Target, a membrane protein from Fastidiosibacteraceae: MQLEHEKQDTPIFVKHYKSSELTLSQQTFSHSVIITPEKIINNNWGIKSIDELNLDTIEALIELDAHIYLLGTGATSQIPPQEIIIAFARLGKSIDFMDSAAACRTFNILANEGRRVAAAIIV

Starting binder, a 116-residue nanobody (VHH): QLQLVESGGGLVQAGGSLRLSCTASGSVYMMGWFRQGPGKEREFVAYISWDGGSTYYADSVKGRFTISRDNAKNTLYLQMNSLKSEDTAVYYCAAKGGRFSSLDVWGKGTRVTVSS

This is the structural model for those sequences.
């Protein structure tokens, strides 16, 4: 039996996340990013911790036309400010938050499944 | 084909209380309450995480409304105290039907009328 090998190479995927460093396809960043499988929305998202999230800083993510919105909260899983959760809910959207390593893995899985995912990853 | 059914709406005097219920036909992830008053856009009221550990409220209802859930009955509750005429609305239950989804399951609503 021949095993079918399936890979969905999207233009943007996470190759490596380690020690506050993020490698997307062929480029490494030491700062937070907002990405989709098709492109980097913001390659220098100017926050370093969950405490800096507010309606202005999340705007680029919440306004994307995606079905799934991921938030990588840094080295550990943290709950974003309540105003962020409420802002997504008001638009009929839901933000799923987890530590950044988990967000990277989840992003790759969902992208490979062809899902419309967007991720904001704190590094 | 997950379905949500609200109940418990009715007419109540200002200052009174009501409890709304929303029963899901199957397991749901996050659940919440929204409302739409006469001539207004639908607005967020309250939201509760799947495990019941985190609750979120609109500023206009904090301290007066309490969201809770009973996972054994797949039922969401909204306890509404100190009701005001501004709380008059059709109240909708909404839920995430999948772990990674939008709020994609909505009930048909239950009417709450607060008389002065």
């Amino acid at each position: 039996m021949q095993l079918e090998h399936e890979k969905q190479d999207t233009p943007i995927f996470v190759k490596h996340y380690k020690s506050s460093e993020l490698t997307l396809s062929q480029q490494t960043f030491s700062h937070s990013v907002i990405i989709t499988p098709e492109k980097i929305i913001n390659n220098n998202w100017g926050i370093k911790s969950i405490d800096e999230l507010n309606l202005d800083t999340i705007e680029a993510l919440i306004e994307l036309d995606a079905h799934i919105y991921l938030l990588g909260t840094g080295a550990t899983s943290q709950i974003p400010p309540q105003e962020i959760i409420i802002a997504f809910a008001r638009l009929g959207k839901s933000i799923d938050f987890m530590d950044s390593a988990a967000a990277c893995r989840t992003f790759n899985i969902l992208a490979n499944e062809g899902r419309r995912v967007a991720a904001a990853i704190i590094v | 084909q997950l379905q949500l059914v609200e109940s418990g709406g009715g007419l109540v005097q200002a200052g009174g209380s009501l409890r709304l219920s929303c029963t899901a036909s199957g397991s749901v992830y996050m659940m919440g309450w929204f409302r739409q008053g006469p001539g207004k856009e639908r607005e967020f009221v309250a939201y509760i995480s799947w495990d019941g550990g985190s609750t979120y409220y609109a500023d206009s209802v904090k301290g007066r409304f309490t969201i809770s859930r009973d996972n054994a009955k797949n039922t969401l509750y909204l306890q509404m105290n100190s009701l005001k005429s501004e709380d008059t609305a059709v109240y909708y239950c909404a839920a995430k039907g999948g772990r990674f989804s939008s709020l994609d399951v909505w009930g048909k609503g239950t009417r709450v009328t607060v008389s002065s």

Residues are numbered sequentially along each chain, not by an antibody scheme. The binder's Phe34, Phe44, Tyr47 and Tyr56 cover a helical patch formed by target Gln82, Ile85, Ile86, Ala89 and Arg90. In CDR3, the binder's third variable loop, Lys96 forms a salt bridge with target Asp96, Phe100 rests against target Ile68, Leu70, Asp96 and Thr106, and Leu103 meets target Ala89 and Gly92. Every structure and binding effect described here is computed, not measured.

## Design 1: V28T

Would V28T, in the binder's CDR1, tighten or loosen the grip on the target?

Result: Tighten it, by prediction. Neither valine nor its polar look-alike threonine holds a steady target contact here. Elsewhere, binder Ser102 gains a hydrogen bond to the backbone of target His67, while binder Lys96 loses one to target Ser94, so any benefit seems indirect. V28T is kept in the parent sequence, the best design so far and the base for the next mutation.

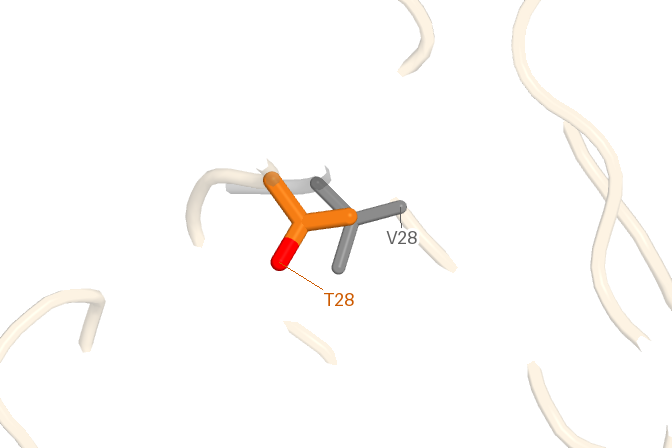
V28T, with the old side chain gray and the new one orange; target residues, otherwise blue, are too distant to appear. Only one of the repeated predictions is pictured each time, with dashes for its possible hydrogen bonds; some don't hold up in repeat predictions, and the text doesn't count them.

## Design 2: L103Q

How would L103Q, in CDR3, change the interaction with the target?

Result: It is predicted to weaken it greatly. Leu103 lies against target Ala89 and Gly92 and shares a backbone hydrogen bond with Gly92. With glutamine, the binder cannot be placed reliably. A polar amide probably suits this small nonpolar surface poorly.

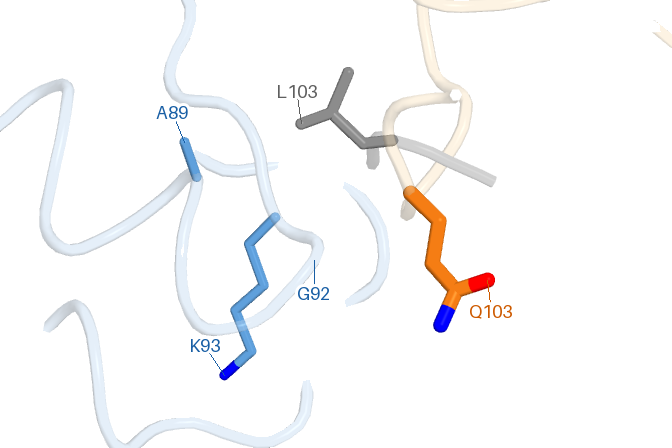
L103Q beside target Ala89, Gly92 and Lys93.

## Design 3: Y56S

True or false: Y56S, at the edge of CDR2, would cost the binder some of its binding.

Result: True, much of the predicted binding is lost. Tyr56 covers Gln82, Ile85 and Ile86 on the target helix, and the serine variant yields no trustworthy complex. Serine keeps a hydroxyl but presumably cannot replace the ring's broad contact.

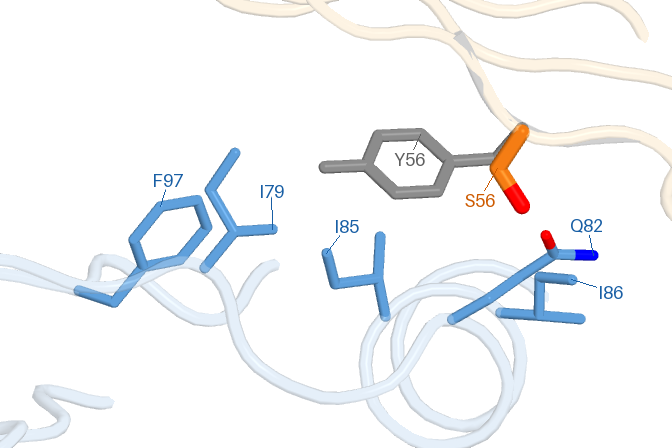
Y56S laid onto the parent's pose, near target Gln82, Ile85 and Ile86.

## Design 4: S102R

Would S102R, in CDR3, tighten or loosen the grip?

Result: Loosen it sharply, in the prediction. Ser102 hydrogen-bonds to the backbone of target His67, whereas arginine leaves the binder's placement uncertain. A long, charged side chain may not fit so near the target's main chain.

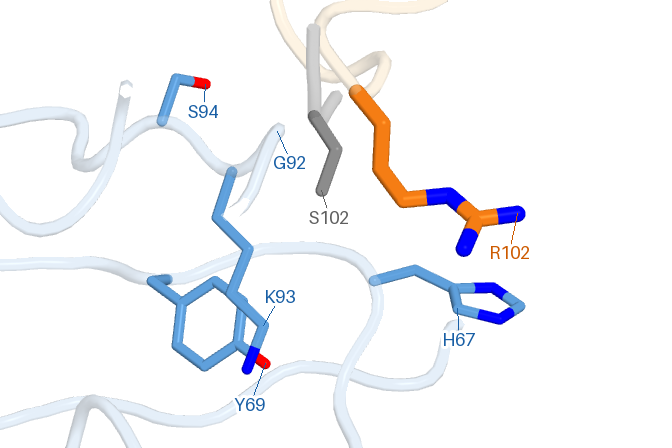
S102R among target His67, Tyr69, Lys93 and Ser94.

## Design 5: L103F

How would L103F change the interaction?

Result: It would weaken the modelled interaction severely. Leucine's contacts with target Ala89 and Gly92 give way to an unresolved binding arrangement. Phenylalanine is also hydrophobic, which suggests that shape matters here too.

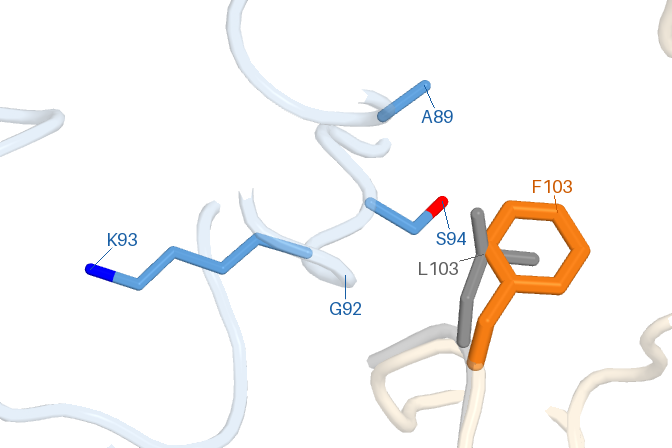
L103F near target Ala89, Gly92, Lys93 and Ser94.

## Design 6: L103H

True or false: L103H would cost the binder some of its binding.

Result: True, computed binding falls steeply. No dependable complex emerges to show histidine taking leucine's place against target Ala89 and Gly92. Being both polar and flat, it may combine the drawbacks of glutamine and phenylalanine.

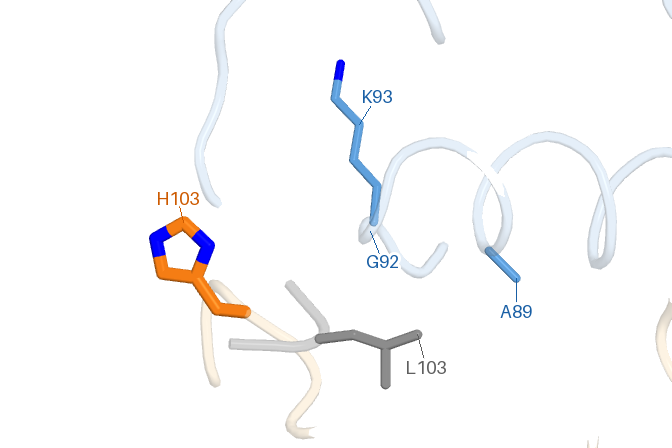
L103H next to target Ala89, Gly92 and Lys93.

## Design 7: G98E

Would G98E, in CDR3, tighten or loosen the hold on the target?

Result: Tighten it, by a large predicted margin. Gly98 has no steady target contact, but glutamate forms a salt bridge with Arg115 in a target loop. Binder Ser101 and Asp104 also settle against target His67, with Asp104 adding a hydrogen bond. The charge pair plausibly helps seat the whole of CDR3. The parent sequence becomes V28T/G98E.

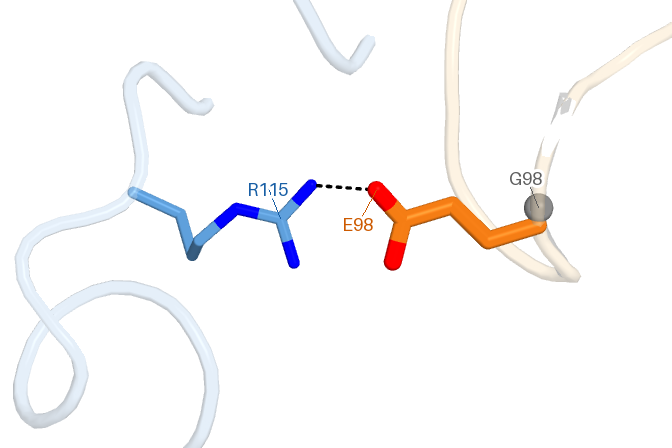
G98E with target Arg115.

## Design 8: F100L

How would F100L, in the middle of CDR3, change the interaction?

Result: It is expected to weaken it greatly. In the parent, Phe100 contacts a mostly hydrophobic patch of target Ile68, Leu70, Asp96, Thr106 and Leu110. The leucine variant finds no convincing position, perhaps because its smaller side chain cannot span these strand and helix residues.

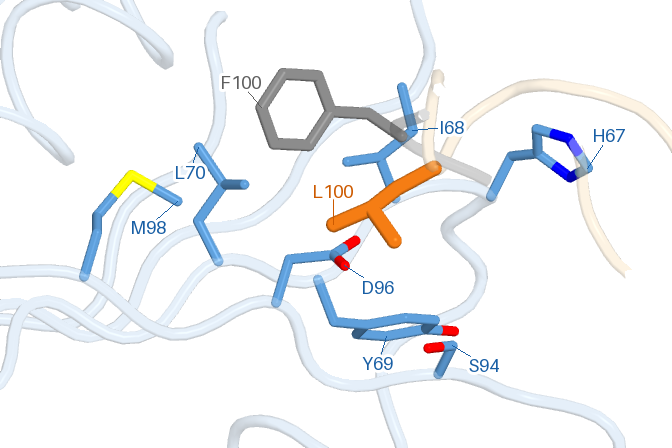
F100L laid onto the parent's pose, near target Ile68, Leu70, Asp96 and Met98.

## Design 9: R99Q

True or false: R99Q, in CDR3, would cost the binder some of its binding.

Result: True, and the predicted loss is large. Arg99 only grazes target Asp96, yet glutamine leaves the complex in doubt. Losing a positive charge near that aspartate may matter, but the contacts alone do not explain the result.

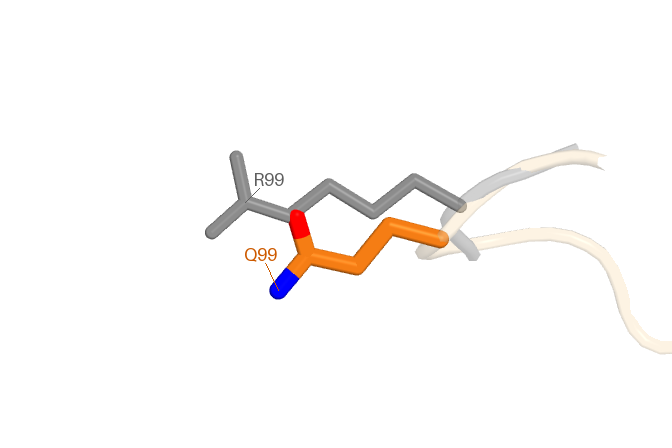
R99Q, with no target residue near enough to draw.

## Design 10: F100H

Would F100H tighten or loosen the grip?

Result: Loosen it drastically, as modelled. Histidine keeps a ring, but the binder no longer docks reliably. The smaller, more polar ring is probably a poor substitute for phenylalanine against target Ile68, Leu70 and Leu110.

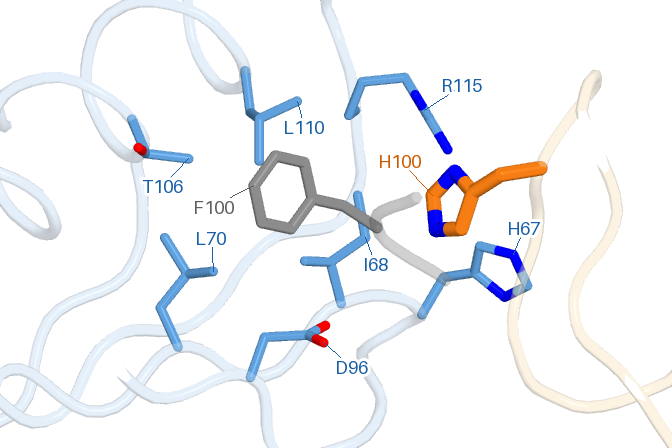
F100H laid onto the parent's pose, among target Ile68, Leu70, Thr106 and Leu110.

## Design 11: S102H

How would S102H change the interaction?

Result: It would weaken predicted binding considerably. Histidine touches target His67 and hydrogen-bonds to the backbone there and at Ala66, but serine's backbone-to-backbone bond with His67 disappears. Binder Ser101 and Asp104 also lose their hold on His67, suggesting that the bulky ring displaces its neighbours.

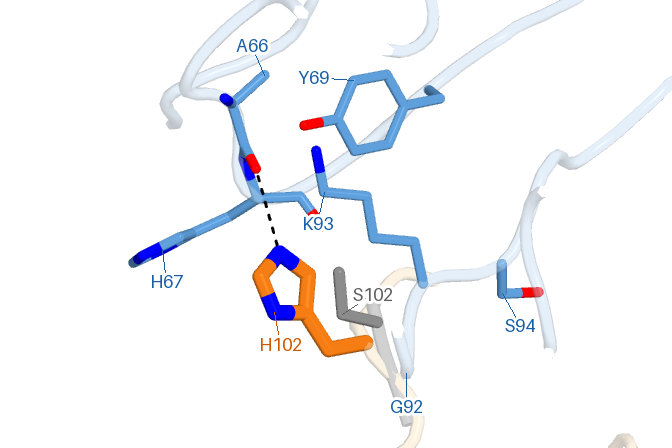
S102H beside target Ala66, His67, Tyr69 and Ser94.

## Design 12: R99G

True or false: R99G would cost the binder some of its binding.

Result: True, computed binding drops heavily. Glycine removes a side chain that merely brushes target Asp96, and the binder's position becomes uncertain. Since glutamine also fares badly, arginine may contribute through charge or loop shape, though the contacts establish neither.

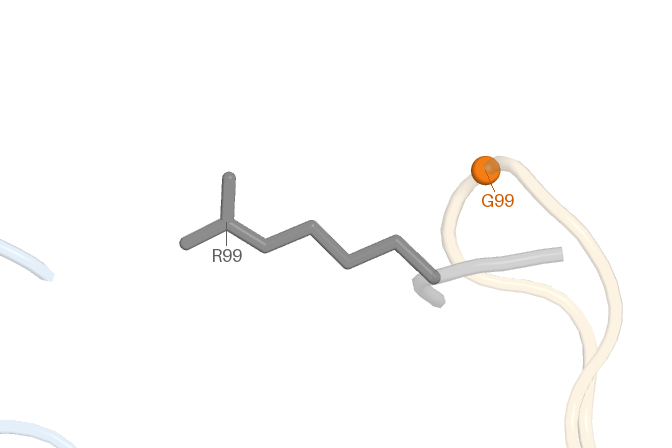
R99G, with no target residue within drawing range.

## Design 13: D104H

Would D104H, late in CDR3, tighten or loosen the grip?

Result: Loosen it substantially, by prediction. Asp104 touches and hydrogen-bonds to target His67, while histidine makes no lasting target contact. Binder Phe44, Tyr47 and Tyr56 also lose contacts with target Arg90, Ser94 and Ile86, respectively. The carboxylate may help hold the entire binding face in register.

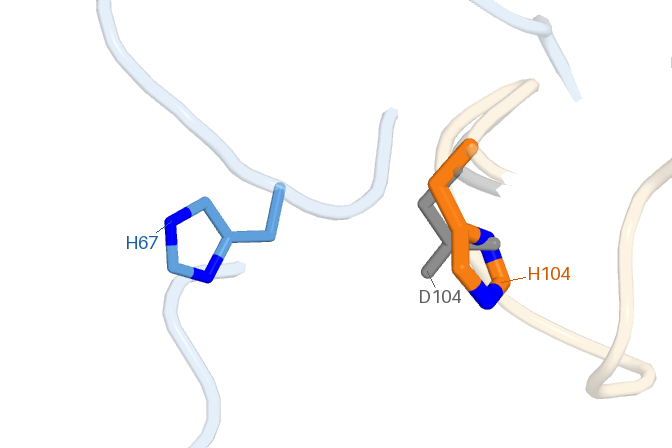
D104H with target His67.

## Design 14: L103F

How would L103F change the interaction now that the parent sequence carries G98E?

Result: It is again predicted to weaken it greatly. This time phenylalanine keeps leucine's contact and backbone bond with target Gly92 and also reaches Ala89. Binder Lys96 regains its hydrogen bond to target Ser94, but binder Tyr47 loses its own, and binder Ser101 and Asp104 no longer nestle against target His67. The ring seems to fit only at the expense of other contacts.

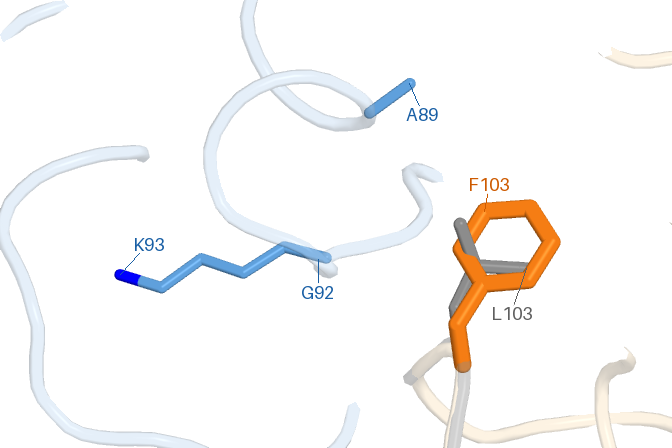
L103F beside target Ala89, Gly92 and Lys93.

## Design 15: S102N

True or false: S102N would cost the binder some of its binding.

Result: False; it gains predicted binding. Asparagine keeps the backbone-to-backbone bond with target His67, hydrogen-bonds to the backbone of target Ala66 and Ser94, and lies against target Tyr69 and Lys93. Its compact amide can both donate and accept hydrogen bonds, and the new links apparently outweigh those lost from binder Tyr47 to target Ser94 and from binder Asp104 to target His67. The parent sequence becomes V28T/G98E/S102N.

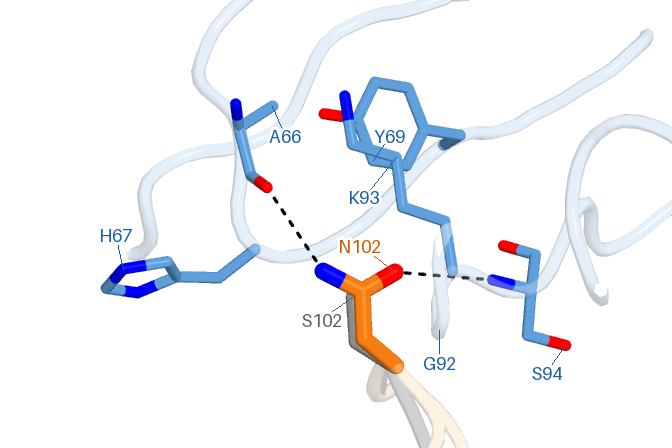
S102N among target Ala66, His67, Tyr69, Lys93 and Ser94.

## Design 16: S101N

Would S101N, in CDR3, tighten or loosen the grip?

Result: Loosen it markedly, in the prediction. Ser101 skims target His67, Ile68, Ser94 and Asp96. Asparagine does likewise and just reaches target Arg115, while binder Lys96 gains a hydrogen bond to target Ser94. These contacts do not account for the loss.

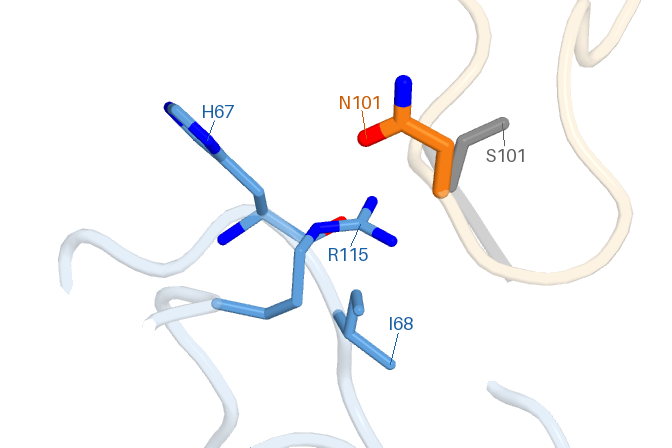
S101N near target His67, Ile68 and Arg115.

## What the target wants

The best design overall, with far better predicted binding than the start, is V28T/G98E/S102N: QLQLVESGGGLVQAGGSLRLSCTASGSTYMMGWFRQGPGKEREFVAYISWDGGSTYYADSVKGRFTISRDNAKNTLYLQMNSLKSEDTAVYYCAAKGERFSNLDVWGKGTRVTVSS

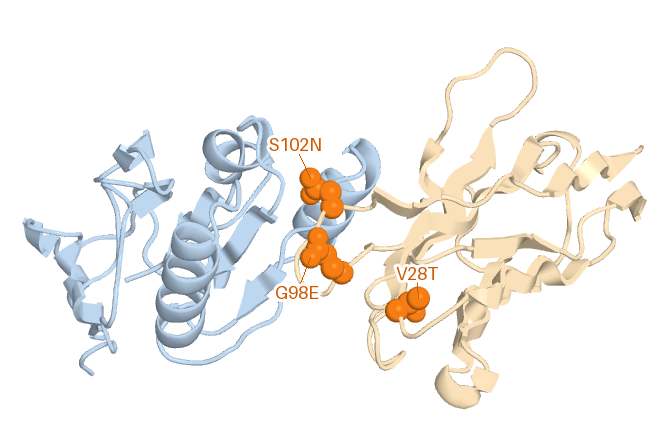
The whole final complex, with the target pale blue, the binder pale orange and the V28T/G98E/S102N side chains as orange spheres.

The predictions favor an aromatic binder face of Phe34, Phe44, Tyr47 and Tyr56 over the target helix, though only Tyr56 is varied here. In CDR3, they favor phenylalanine at 100 for the hydrophobic patch around target Ile68 and Leu70, leucine at 103 against target Ala89 and Gly92, and asparagine at 102 to bond with the target backbone. Charges pair up as well: binder Glu98 with target Arg115, and the unvaried binder Lys96 with target Asp96.

The predictions also favor binder Thr28, Arg99 and Ser101 despite their scant contact, and aspartate over histidine at 104, a comparison made before S102N. They argue against trimming Tyr56 to serine, putting a smaller or more polar residue at 100, placing bulky residues at 102, or using polar or aromatic ones at 103.